# Mutational analysis of a nanobody against a Burkholderia DUF1488 protein

The target is a DUF1488 domain-containing protein from Burkholderia: MRDHSPHAMTDFATRLTCPIVCDDLSLSFSAYGTGWGYVAIKLPADIVRDKLGAHTATPEQLLTAFESNREKITVAVNRHALPNDGRHIQLDKSDF

The starting binder is a 122-residue nanobody (VHH): QWQLVESGGGLVQAGGSLRLSCTASGFTFSIFITGWYRQTAGNEREWVAFIDSDGDTDYADSVKGRFTISRDNAKNTVYLQMNSLKPEDTAVYYCATDYVDRSDGGLPRNYWGQGTPVTVSS

Predicted starting complex, target first:
């Protein structure tokens, strides 16, 4: 079924890079940490509005909400197994 | 259009050194995280090192103390200096970076170079 094995990430600080606001207003960034590497992340704009408080979906509001919620976003990322095949992780509402 | 161009691989005797280079065009390394992976036949790719946007680095235990990753922002190039090479370091080395093409609807991808083979002979 689903086999999340977030192994090393629970023992090491997960850091997030600075995001880029994409043309569809999603935020793209990476999660990374000592001992396990890094993975690309997509955070859809509707989640930033609905779960993270960016009620006006301008790029500035989306970036501000990201910065204010780095801990919540890190928790959401840590719910995913680390893909070693180069695929990104797309966050969804169930991660929050 | 973006490209990753890897170079510097080759054949070297154990104990020797090589420097791999990865030059990006169409995007800037300093915004994203960049790293090196390696792969031997029949195995999954193994992470080797990364450098983040702040310049902080880390390494897999198997290479720590022997390999150094660095970045030259003026040349938009990331290097992997490999010293004290062992036959076990024989692999195809891939530069990889996380980049987002804004025109592609913002879908993030790990972008990979073509790979540069390194052979360390005993």
């Amino acid at each position: 079924m689903r086999d999340h094995s977030p192994h090393a990430m629970t023992d090491f600080a997960t850091r997030l890079t600075c995001p880029i606001v994409c043309d569809d207003l999603s935020l793209s960034f990476s999660a990374y940490g000592t001992g396990w590497g890094y993975v690309a992340i997509k955070l859809p704009a509707d989640i930033v509005r609905d779960k993270l408080g960016a009620h006006t979906a301008t790029p500035e509001q989306l970036l501000t909400a990201f910065e204010s919620n780095r801990e919540k976003i890190t928790v959401a990322v840590n719910r995913h197994a680390l893909p070693n095949d180069g695929r990104h992780i797309q966050l969804d509402k169930s991660d929050f | 259009q973006w490209q990753l161009v890897e170079s510097g691989g080759g054949l070297v005797q154990a104990g020797g050194s090589l420097r791999l280079s990865c030059t990006a065009s169409g995007f800037t390394f300093s915004i994203f995280i960049t790293g090196w992976y390696r792969q031997t036949a029949g195995n999954e790719r193994e992470w080797v090192a990364f450098i983040d946007s702040d310049g902080d680095t880390d390494y897999a235990d198997s290479v720590k103390g022997r390999f150094t990753i660095s970045r030259d922002n003026a040349k938009n190039t990331v290097y992997l200096q490999m010293n004290s090479l062992k036959p076990e370091d024989t692999a195809v080395y891939y530069c990889a970076t996380d980049y987002v093409d804004r025109s592609d609807g913002g879908l993030p991808r790990n972008y990979w170079g073509q790979g540069t083979p390194v052979t360390v002979s005993s």

The site covers target strands carrying I20, C22, S28, F29, S30, Y32, Y38, A40 and K42, along with loop residues such as R15, T17, D23, T34 and H88. Numbering is sequential along each chain and follows no antibody scheme. All structures and binding outcomes are predictions from a modeled interface, not measurements. Each variant is made from, and compared with, the best design so far, called the parent sequence.

## 1. F50->S and G106->I

The first variant removes an aromatic ring from CDR2 and replaces a flexible CDR3 glycine. The starting binder has no reliable placement on the target, so neither original residue has assignable contacts. Bearing F50->S and G106->I, the binder is predicted to bind less strongly, and both mutations are dropped. Its placement is also uncertain, leaving the decline unexplained.

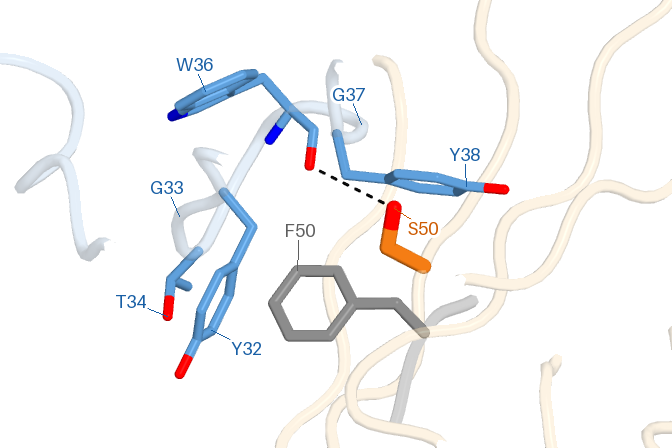
Binder F50->S, with the old side chain in gray, the new one in orange, and target residues including Y32, G33 and Y38 in blue. Throughout, dashed lines are the polar contacts of just the one model drawn; some don't hold up in repeat predictions, and the text doesn't count them.

## 2. D98->L

In CDR3, D98->L exchanges a carboxylate, whose contacts are unresolved, for a hydrophobic side chain of similar shape. This variant is predicted to be a weaker binder than the parent sequence and is set aside. No dependable binding geometry emerges to show why.

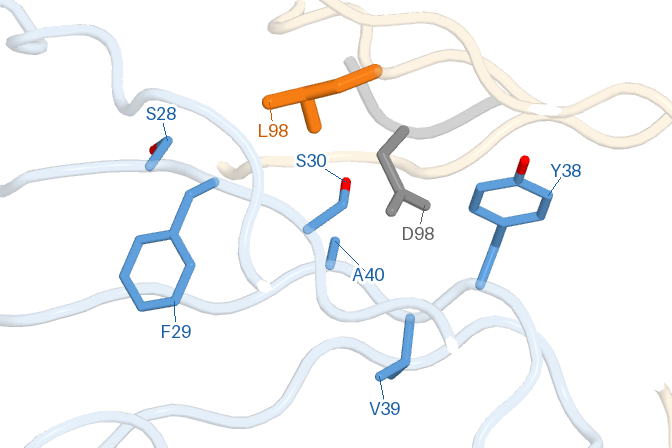
Binder D98->L beside target S28, S30, Y38 and A40.

## 3. D52->W

D52->W puts a large indole in place of a small CDR2 acid with no established partner. The computed outcome is a less stable complex, so the starting sequence remains the parent. The tryptophan's contacts cannot be assigned either.

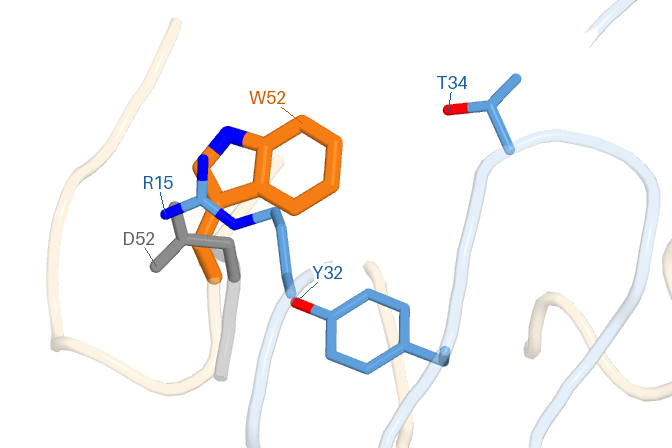
Binder D52->W near target R15, Y32 and T34, with the parent overlaid on the variant's pose.

## 4. D52->T and S53->D

These mutations move a negative charge one step along CDR2, where neither original residue has defined contacts. Were the binder to take on both, the expected result would be a large improvement in binding. This variant becomes the parent sequence.

The binder now adopts a well-defined pose, with its T52 against target Y32 and its D53 making no persistent contact. A small, uncharged side chain plausibly suits the tyrosine ring better than aspartate or bulky tryptophan, although the effects of the two mutations are not separated.

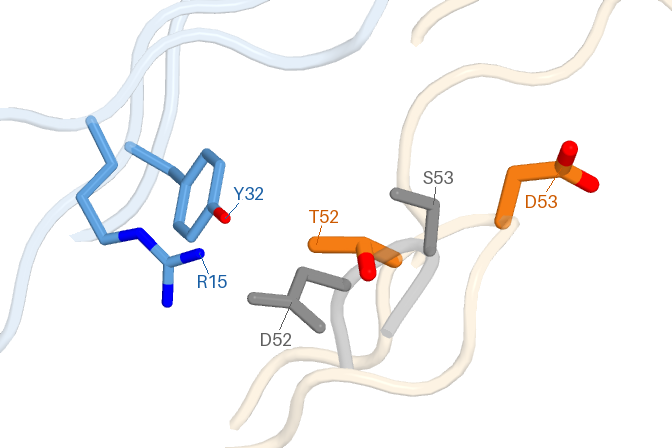
Binder D52->T and S53->D with target R15 and Y32.

## 5. D56->E

Binder D56, in CDR2, forms a salt bridge with target R15 and a hydrogen bond to target Y32. Versus the parent sequence, the D56->E variant is predicted to bind about equally well, and D56 is retained. Glutamate keeps both interactions and also leans against target Y32. The acidic group appears to matter more than the length of its side chain.

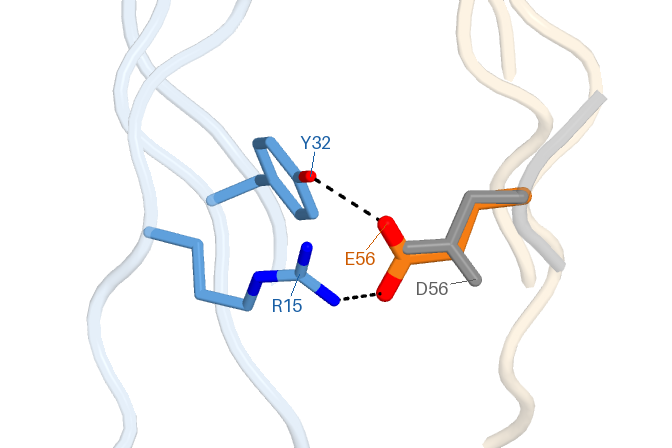
Binder D56->E alongside target R15 and Y32.

## 6. D58->T

Binder D58, also in CDR2, rests against target T34 and hydrogen-bonds to it. Bearing D58->T, the binder is predicted to bind far less strongly, and the mutation is discarded. The complex no longer has a reliable geometry. Threonine can form hydrogen bonds too, but its hydroxyl may lack the reach or charge that lets aspartate engage this target loop.

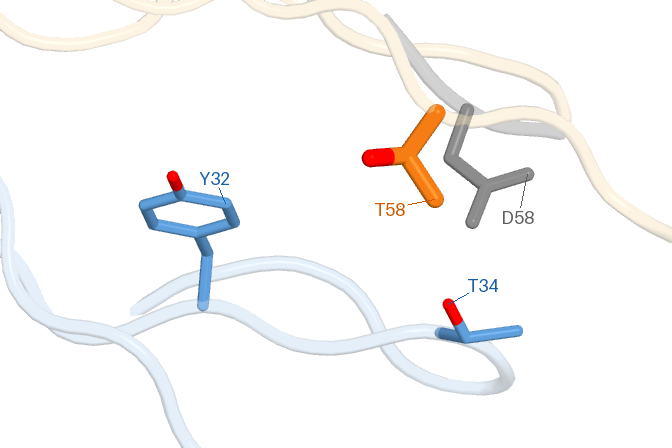
Binder D58->T near target Y32 and T34.

## 7. T34->V

The binder's own T34, in CDR1, only grazes target Y38, and T34->V swaps its hydroxyl for a methyl group. The variant is modeled as a much weaker binder than the parent sequence and is not kept.

V34 makes no lasting target contact. Binder T97 gains a backbone hydrogen bond to target Y38, but binder F32 loses its packing with target T17, S28 and F29. The effect therefore seems indirect: a polar residue at position 34 may help hold CDR1 in position.

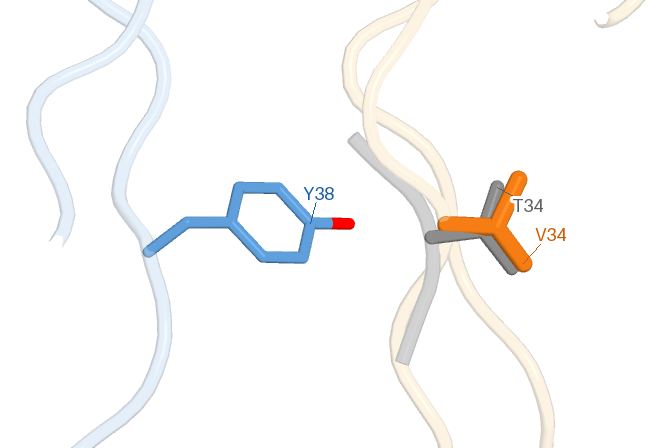
Binder T34->V with target Y38.

## 8. I33->W

Binder I33, in CDR1, lies against target Y32 and Y38, and I33->W greatly enlarges it. The predicted outcome is a strongly destabilized complex, so I33 stays. The variant cannot be placed with confidence. The space by these tyrosines probably accommodates a compact aliphatic group more readily than an indole.

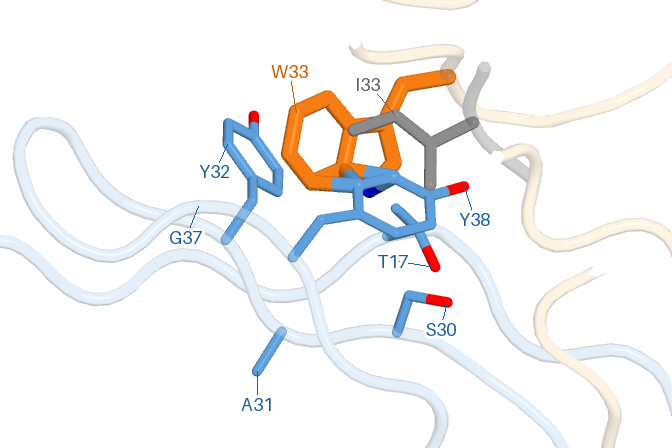
Binder I33->W among target T17, S30, Y32 and Y38.

## 9. D56->Y and D58->F

Aromatic rings replace two CDR2 acids: D56, which bonds to target R15 and Y32, and D58, which bonds to target T34. Were the binder to adopt both, the predicted result would be a large loss of binding. Neither is carried forward.

Y56 only brushes target R15 and Y32, while F58 sits against target Y32 and T34. Binder I33 gains contact with target T17 and S30, but binder F50 and V100 lose target G33 and C22, respectively. The added packing apparently cannot replace the salt bridge and hydrogen bonds.

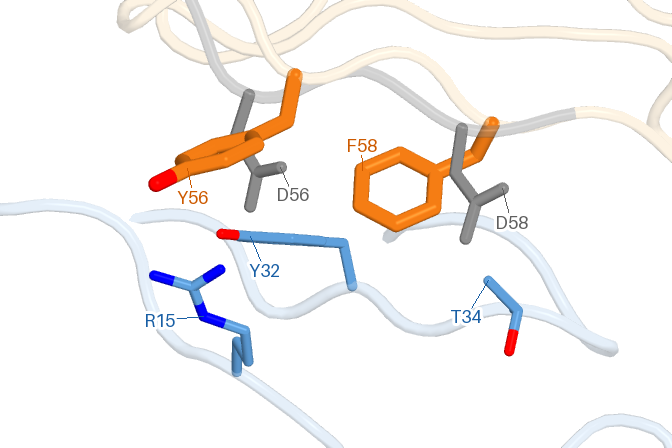
Binder D56->Y and D58->F with target R15, Y32 and T34.

## 10. G105->R and G106->Y

In CDR3, G105 and G106 hydrogen-bond through their backbones to target K42 and S28, respectively. Versus the parent sequence, the variant with G105->R and G106->Y is expected to be much the weaker binder, and both glycines stay.

R105 finds no stable partner. Y106 contacts target S28 and A40 and hydrogen-bonds to the backbone of target F29. The pose shifts, bringing binder P108 against target R87 but breaking the bond from binder Y37 to the target Y38 backbone. Binder W47 and F50 also lose target T34 and G33, respectively. Large side chains here may fit only by displacing the binder.

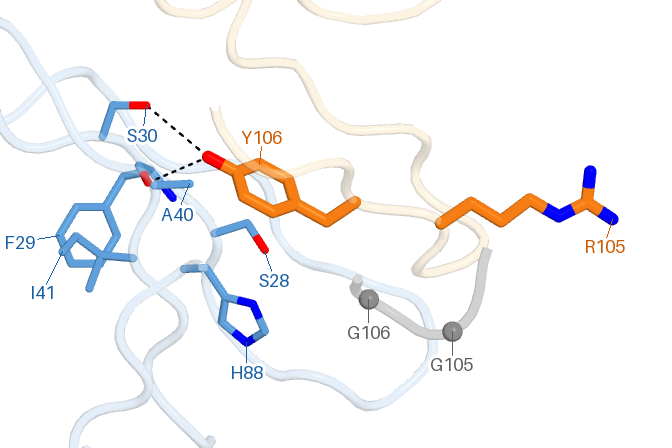
Binder G105->R and G106->Y near target S28, F29 and A40, with the parent overlaid on the variant's pose.

## 11. F32->V and D56->Y

Binder F32, in CDR1, covers target T17, I20, S28 and F29, while binder D56 bonds to target R15 and Y32. Bearing F32->V and D56->Y, the binder is predicted to bind far less strongly, and the parent sequence stands. No clear pose remains. Reduced hydrophobic coverage and the missing salt bridge could each contribute.

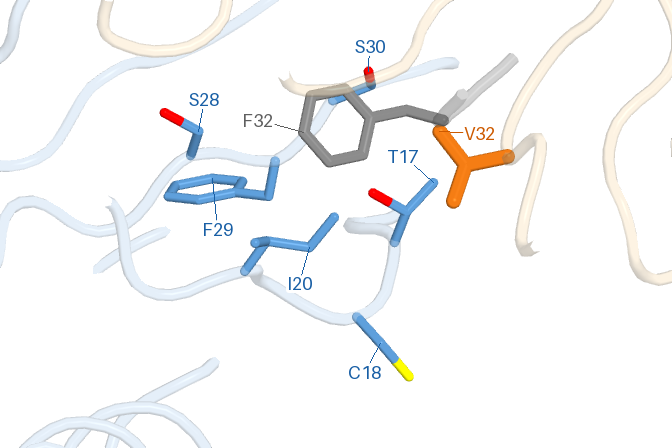
Binder F32->V facing target T17, I20, S28 and F29.

## 12. F50->K

The ring of binder F50, in CDR2, contacts target Y32, G33, G37 and Y38. The F50->K variant is computed to be a far weaker binder than the parent sequence and is dropped.

Lysine still touches target Y32 and G37 and adds hydrogen bonds to the target backbone at G33 and W36. However, the binder shifts: its F32 leaves target S28 and F29, and its G35 loses a backbone hydrogen bond to target Y38. This patch of glycines and tyrosines seems to favor a flat ring over a flexible, charged chain.

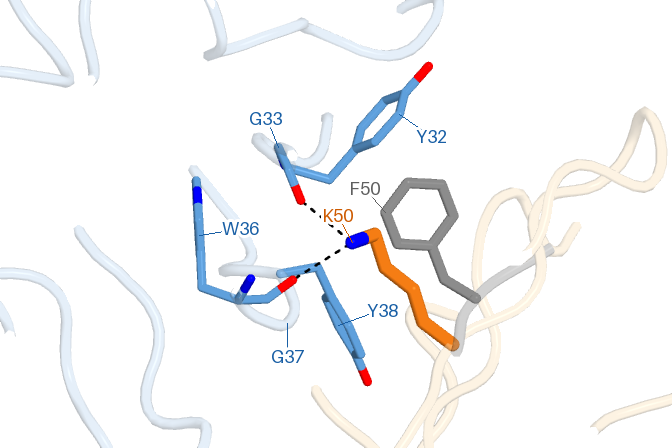
Binder F50->K with target Y32, G33, W36, G37 and Y38.

## 13. T34->F and F50->T

This variant adds a ring at binder T34, which skims target Y38, and removes one at binder F50, which covers target Y32, G33, G37 and Y38. The modeled outcome is a much less stable complex, and neither mutation is kept.

F34 makes only marginal contact with target Y38, as does T50 with target G37 and Y38. Binder E44 and T97 gain hydrogen bonds to target N84 and Y38, respectively, but binder F32 loses the same packing as in variant 7. Both the missing ring at position 50 and a disturbed CDR1 may be responsible.

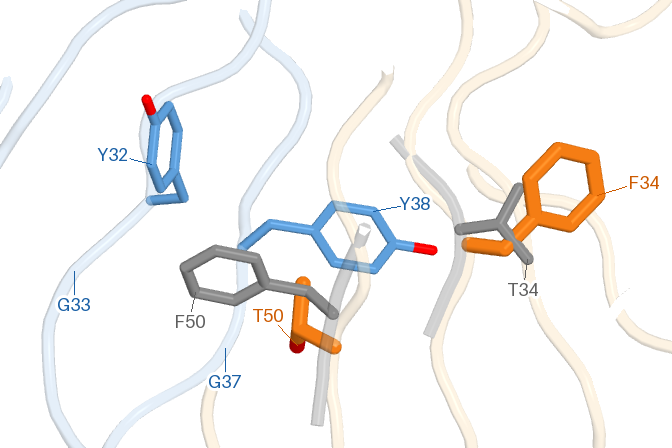
Binder T34->F and F50->T near target Y32, G33, G37 and Y38.

## 14. T34->I and T52->F

Binder T34 lightly touches target Y38, and binder T52 rests on target Y32. Were the binder to take on T34->I and T52->F, the expected result would be a severe loss of binding, so both threonines remain. The variant has no trustworthy pose. Either mutation could be the cause, since valine at position 34 and tryptophan at position 52 are each unfavorable alone.

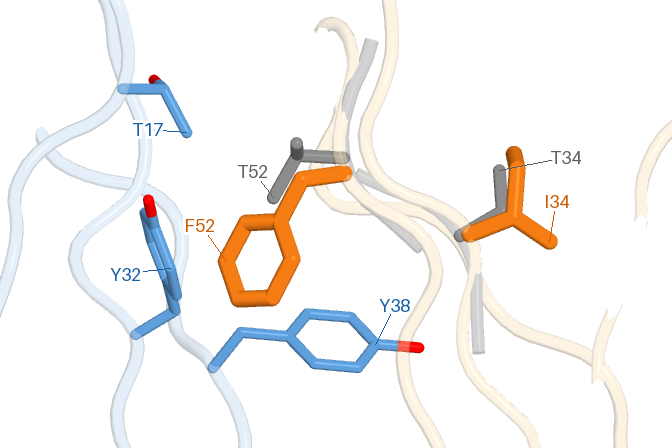
Binder T34->I and T52->F, overlaid on the parent's pose, with target T17, Y32 and Y38.

## 15. I33->R and S103->R

Arginines replace binder I33, which contacts target Y32 and Y38, and the CDR3 residue S103, which just reaches target D23. Versus the parent sequence, this variant is predicted to be by far the weaker binder and is rejected. Its placement is unreliable. A long, charged residue at position 33 may fit as poorly as tryptophan, though S103->R is not tested separately.

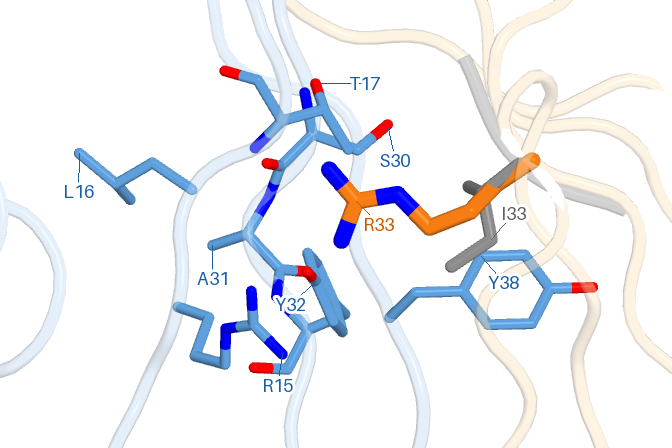
Binder I33->R, overlaid on the parent's pose, near target R15, T17, Y32 and Y38.

## 16. F32->W and R102->N

Binder F32 contacts target T17, I20, S28 and F29. In CDR3, R102 lies along target I20 and shares a backbone hydrogen bond with target D23. Bearing F32->W and R102->N, the binder is predicted to bind much less strongly, and the pair is discarded.

W32 retains only target I20, and N102 scarcely reaches target C22 and D23. Binder W47 and V100 lose their packing with target T34 and C22, respectively, and binder D56 loses its bond to target Y32. The indole may be too large for the phenylalanine's place, but R102->N could also contribute.

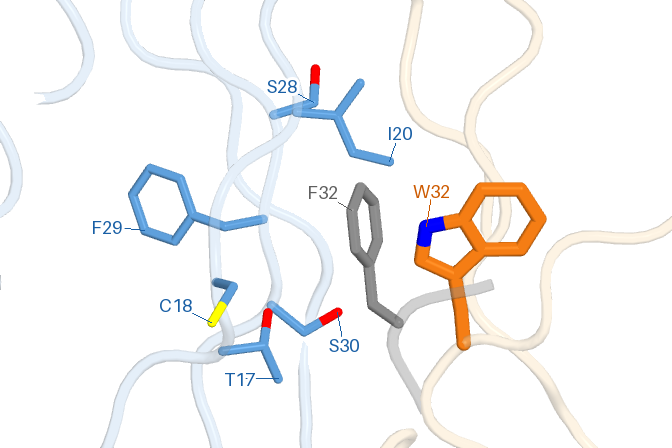
Binder F32->W beside target T17, I20, S28 and F29.

## 17. L107->T

Binder L107, in CDR3, sits against target H88, and L107->T makes it smaller and more polar. The variant is predicted to be a stronger binder than the parent sequence and becomes the new parent.

T107 makes only glancing contact with target K42 and H88, so direct contacts do not explain the gain. Threonine may better suit these polar neighbors or the conformation of the loop.

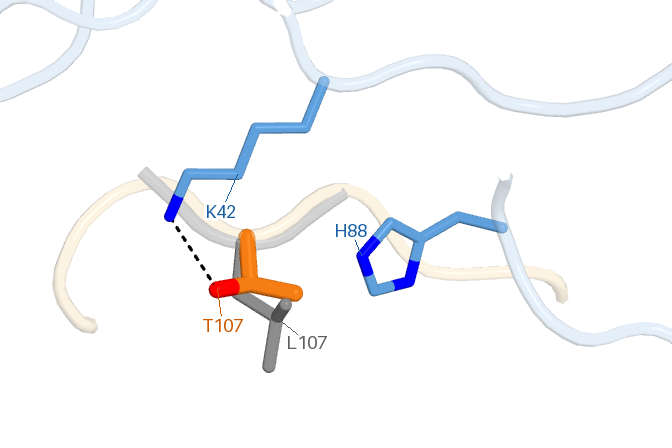
Binder L107->T with target K42 and H88.

## 18. T34->E and R102->A

In the new parent, binder T34 grazes target Y38 and binder R102 contacts target I20. The predicted outcome of T34->E with R102->A is an essentially unchanged complex, and the parent sequence is retained.

E34 likewise only brushes target Y38, while A102 touches target C22 and forms a backbone hydrogen bond with target D23. Unless the mutations offset each other, the arginine side chain appears dispensable, and position 34 seems to accept a polar replacement more readily than a hydrophobic one.

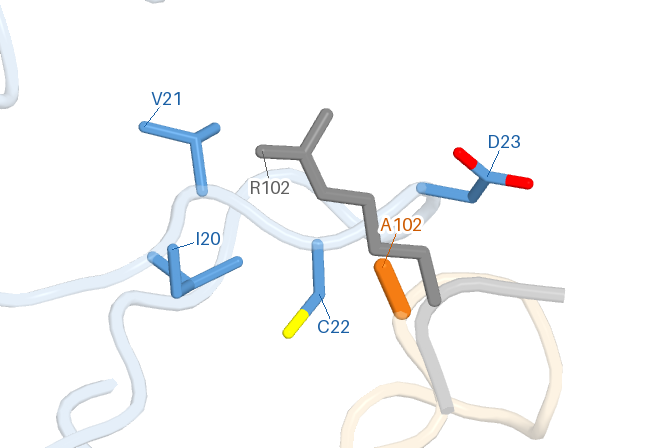
Binder R102->A along target I20, V21, C22 and D23.

## 19. D98->I and V100->L

In CDR3, D98 hydrogen-bonds to target S30 and the target A40 backbone, and lies against both residues and target Y38. Binder V100 contacts target I20, C22 and S28. Were the binder to take on D98->I and V100->L, the predicted result would be a large loss of binding. Neither is adopted.

I98 still touches target Y38 and A40 but lacks the hydrogen bonds, and L100 keeps only target C22. Binder I33 and G105 gain contacts, while binder S30, F32 and W47 lose some. Together with variant 2, this suggests that position 98 needs its polar group, although the larger leucine may also fit poorly.

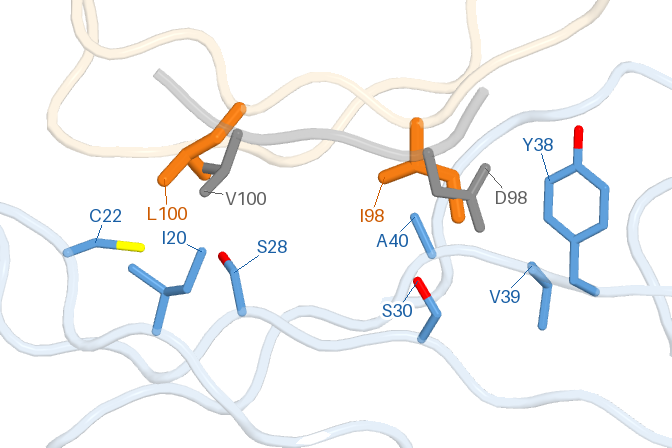
Binder D98->I and V100->L with target I20, C22, S28, S30, Y38 and A40.

## Final design and target preferences

The best design carries D52->T, S53->D and L107->T: QWQLVESGGGLVQAGGSLRLSCTASGFTFSIFITGWYRQTAGNEREWVAFITDDGDTDYADSVKGRFTISRDNAKNTVYLQMNSLKPEDTAVYYCATDYVDRSDGGTPRNYWGQGTPVTVSS

It is predicted to bind far more strongly than the starting sequence, with a confidently modeled interface.

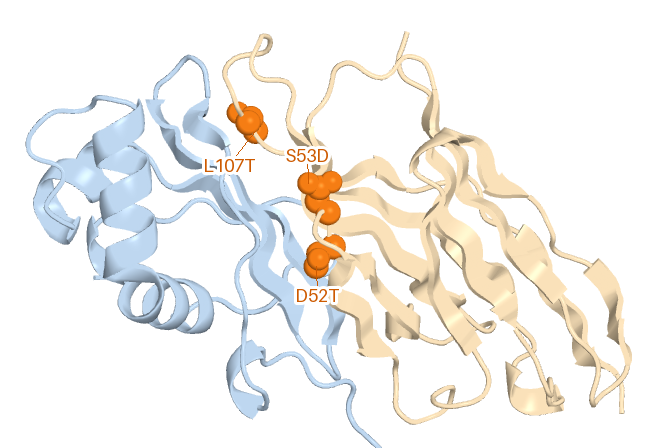
The whole final complex, with the target in pale blue, the binder in pale orange, and side chains that differ from the start as orange spheres.

The predictions favor a closely fitted hydrophobic center. On the binder, this means phenylalanine at position 32 over target T17, I20, S28 and F29, and isoleucine at 33 and phenylalanine at 50 against target Y32 and Y38. A small, neutral threonine at 52, introduced together with D53, also meets target Y32, while binder V100 covers target I20, C22 and S28. Binder Y37, W47 and P108 extend the packing, though none is tested by mutation.

Around this center, the predictions favor acidic binder residues: aspartate or glutamate at 56 for target R15, aspartate at 58 for target T34, and aspartate at 98 for target S30 and A40. They also favor keeping the glycine pair at 105 and 106, threonine at 107 and a polar residue at binder position 34, even though the last two make little direct contact.

The predictions disfavor bulky residues at binder positions 33 and 52, loss of the ring at 50, hydrophobic residues at 34, and replacement of the interface acids with uncharged groups. Resizing F32 also looks unfavorable, though it is tested only alongside other mutations. New local contacts are a poor guide to predicted binding when they come at the expense of packing and hydrogen bonds elsewhere.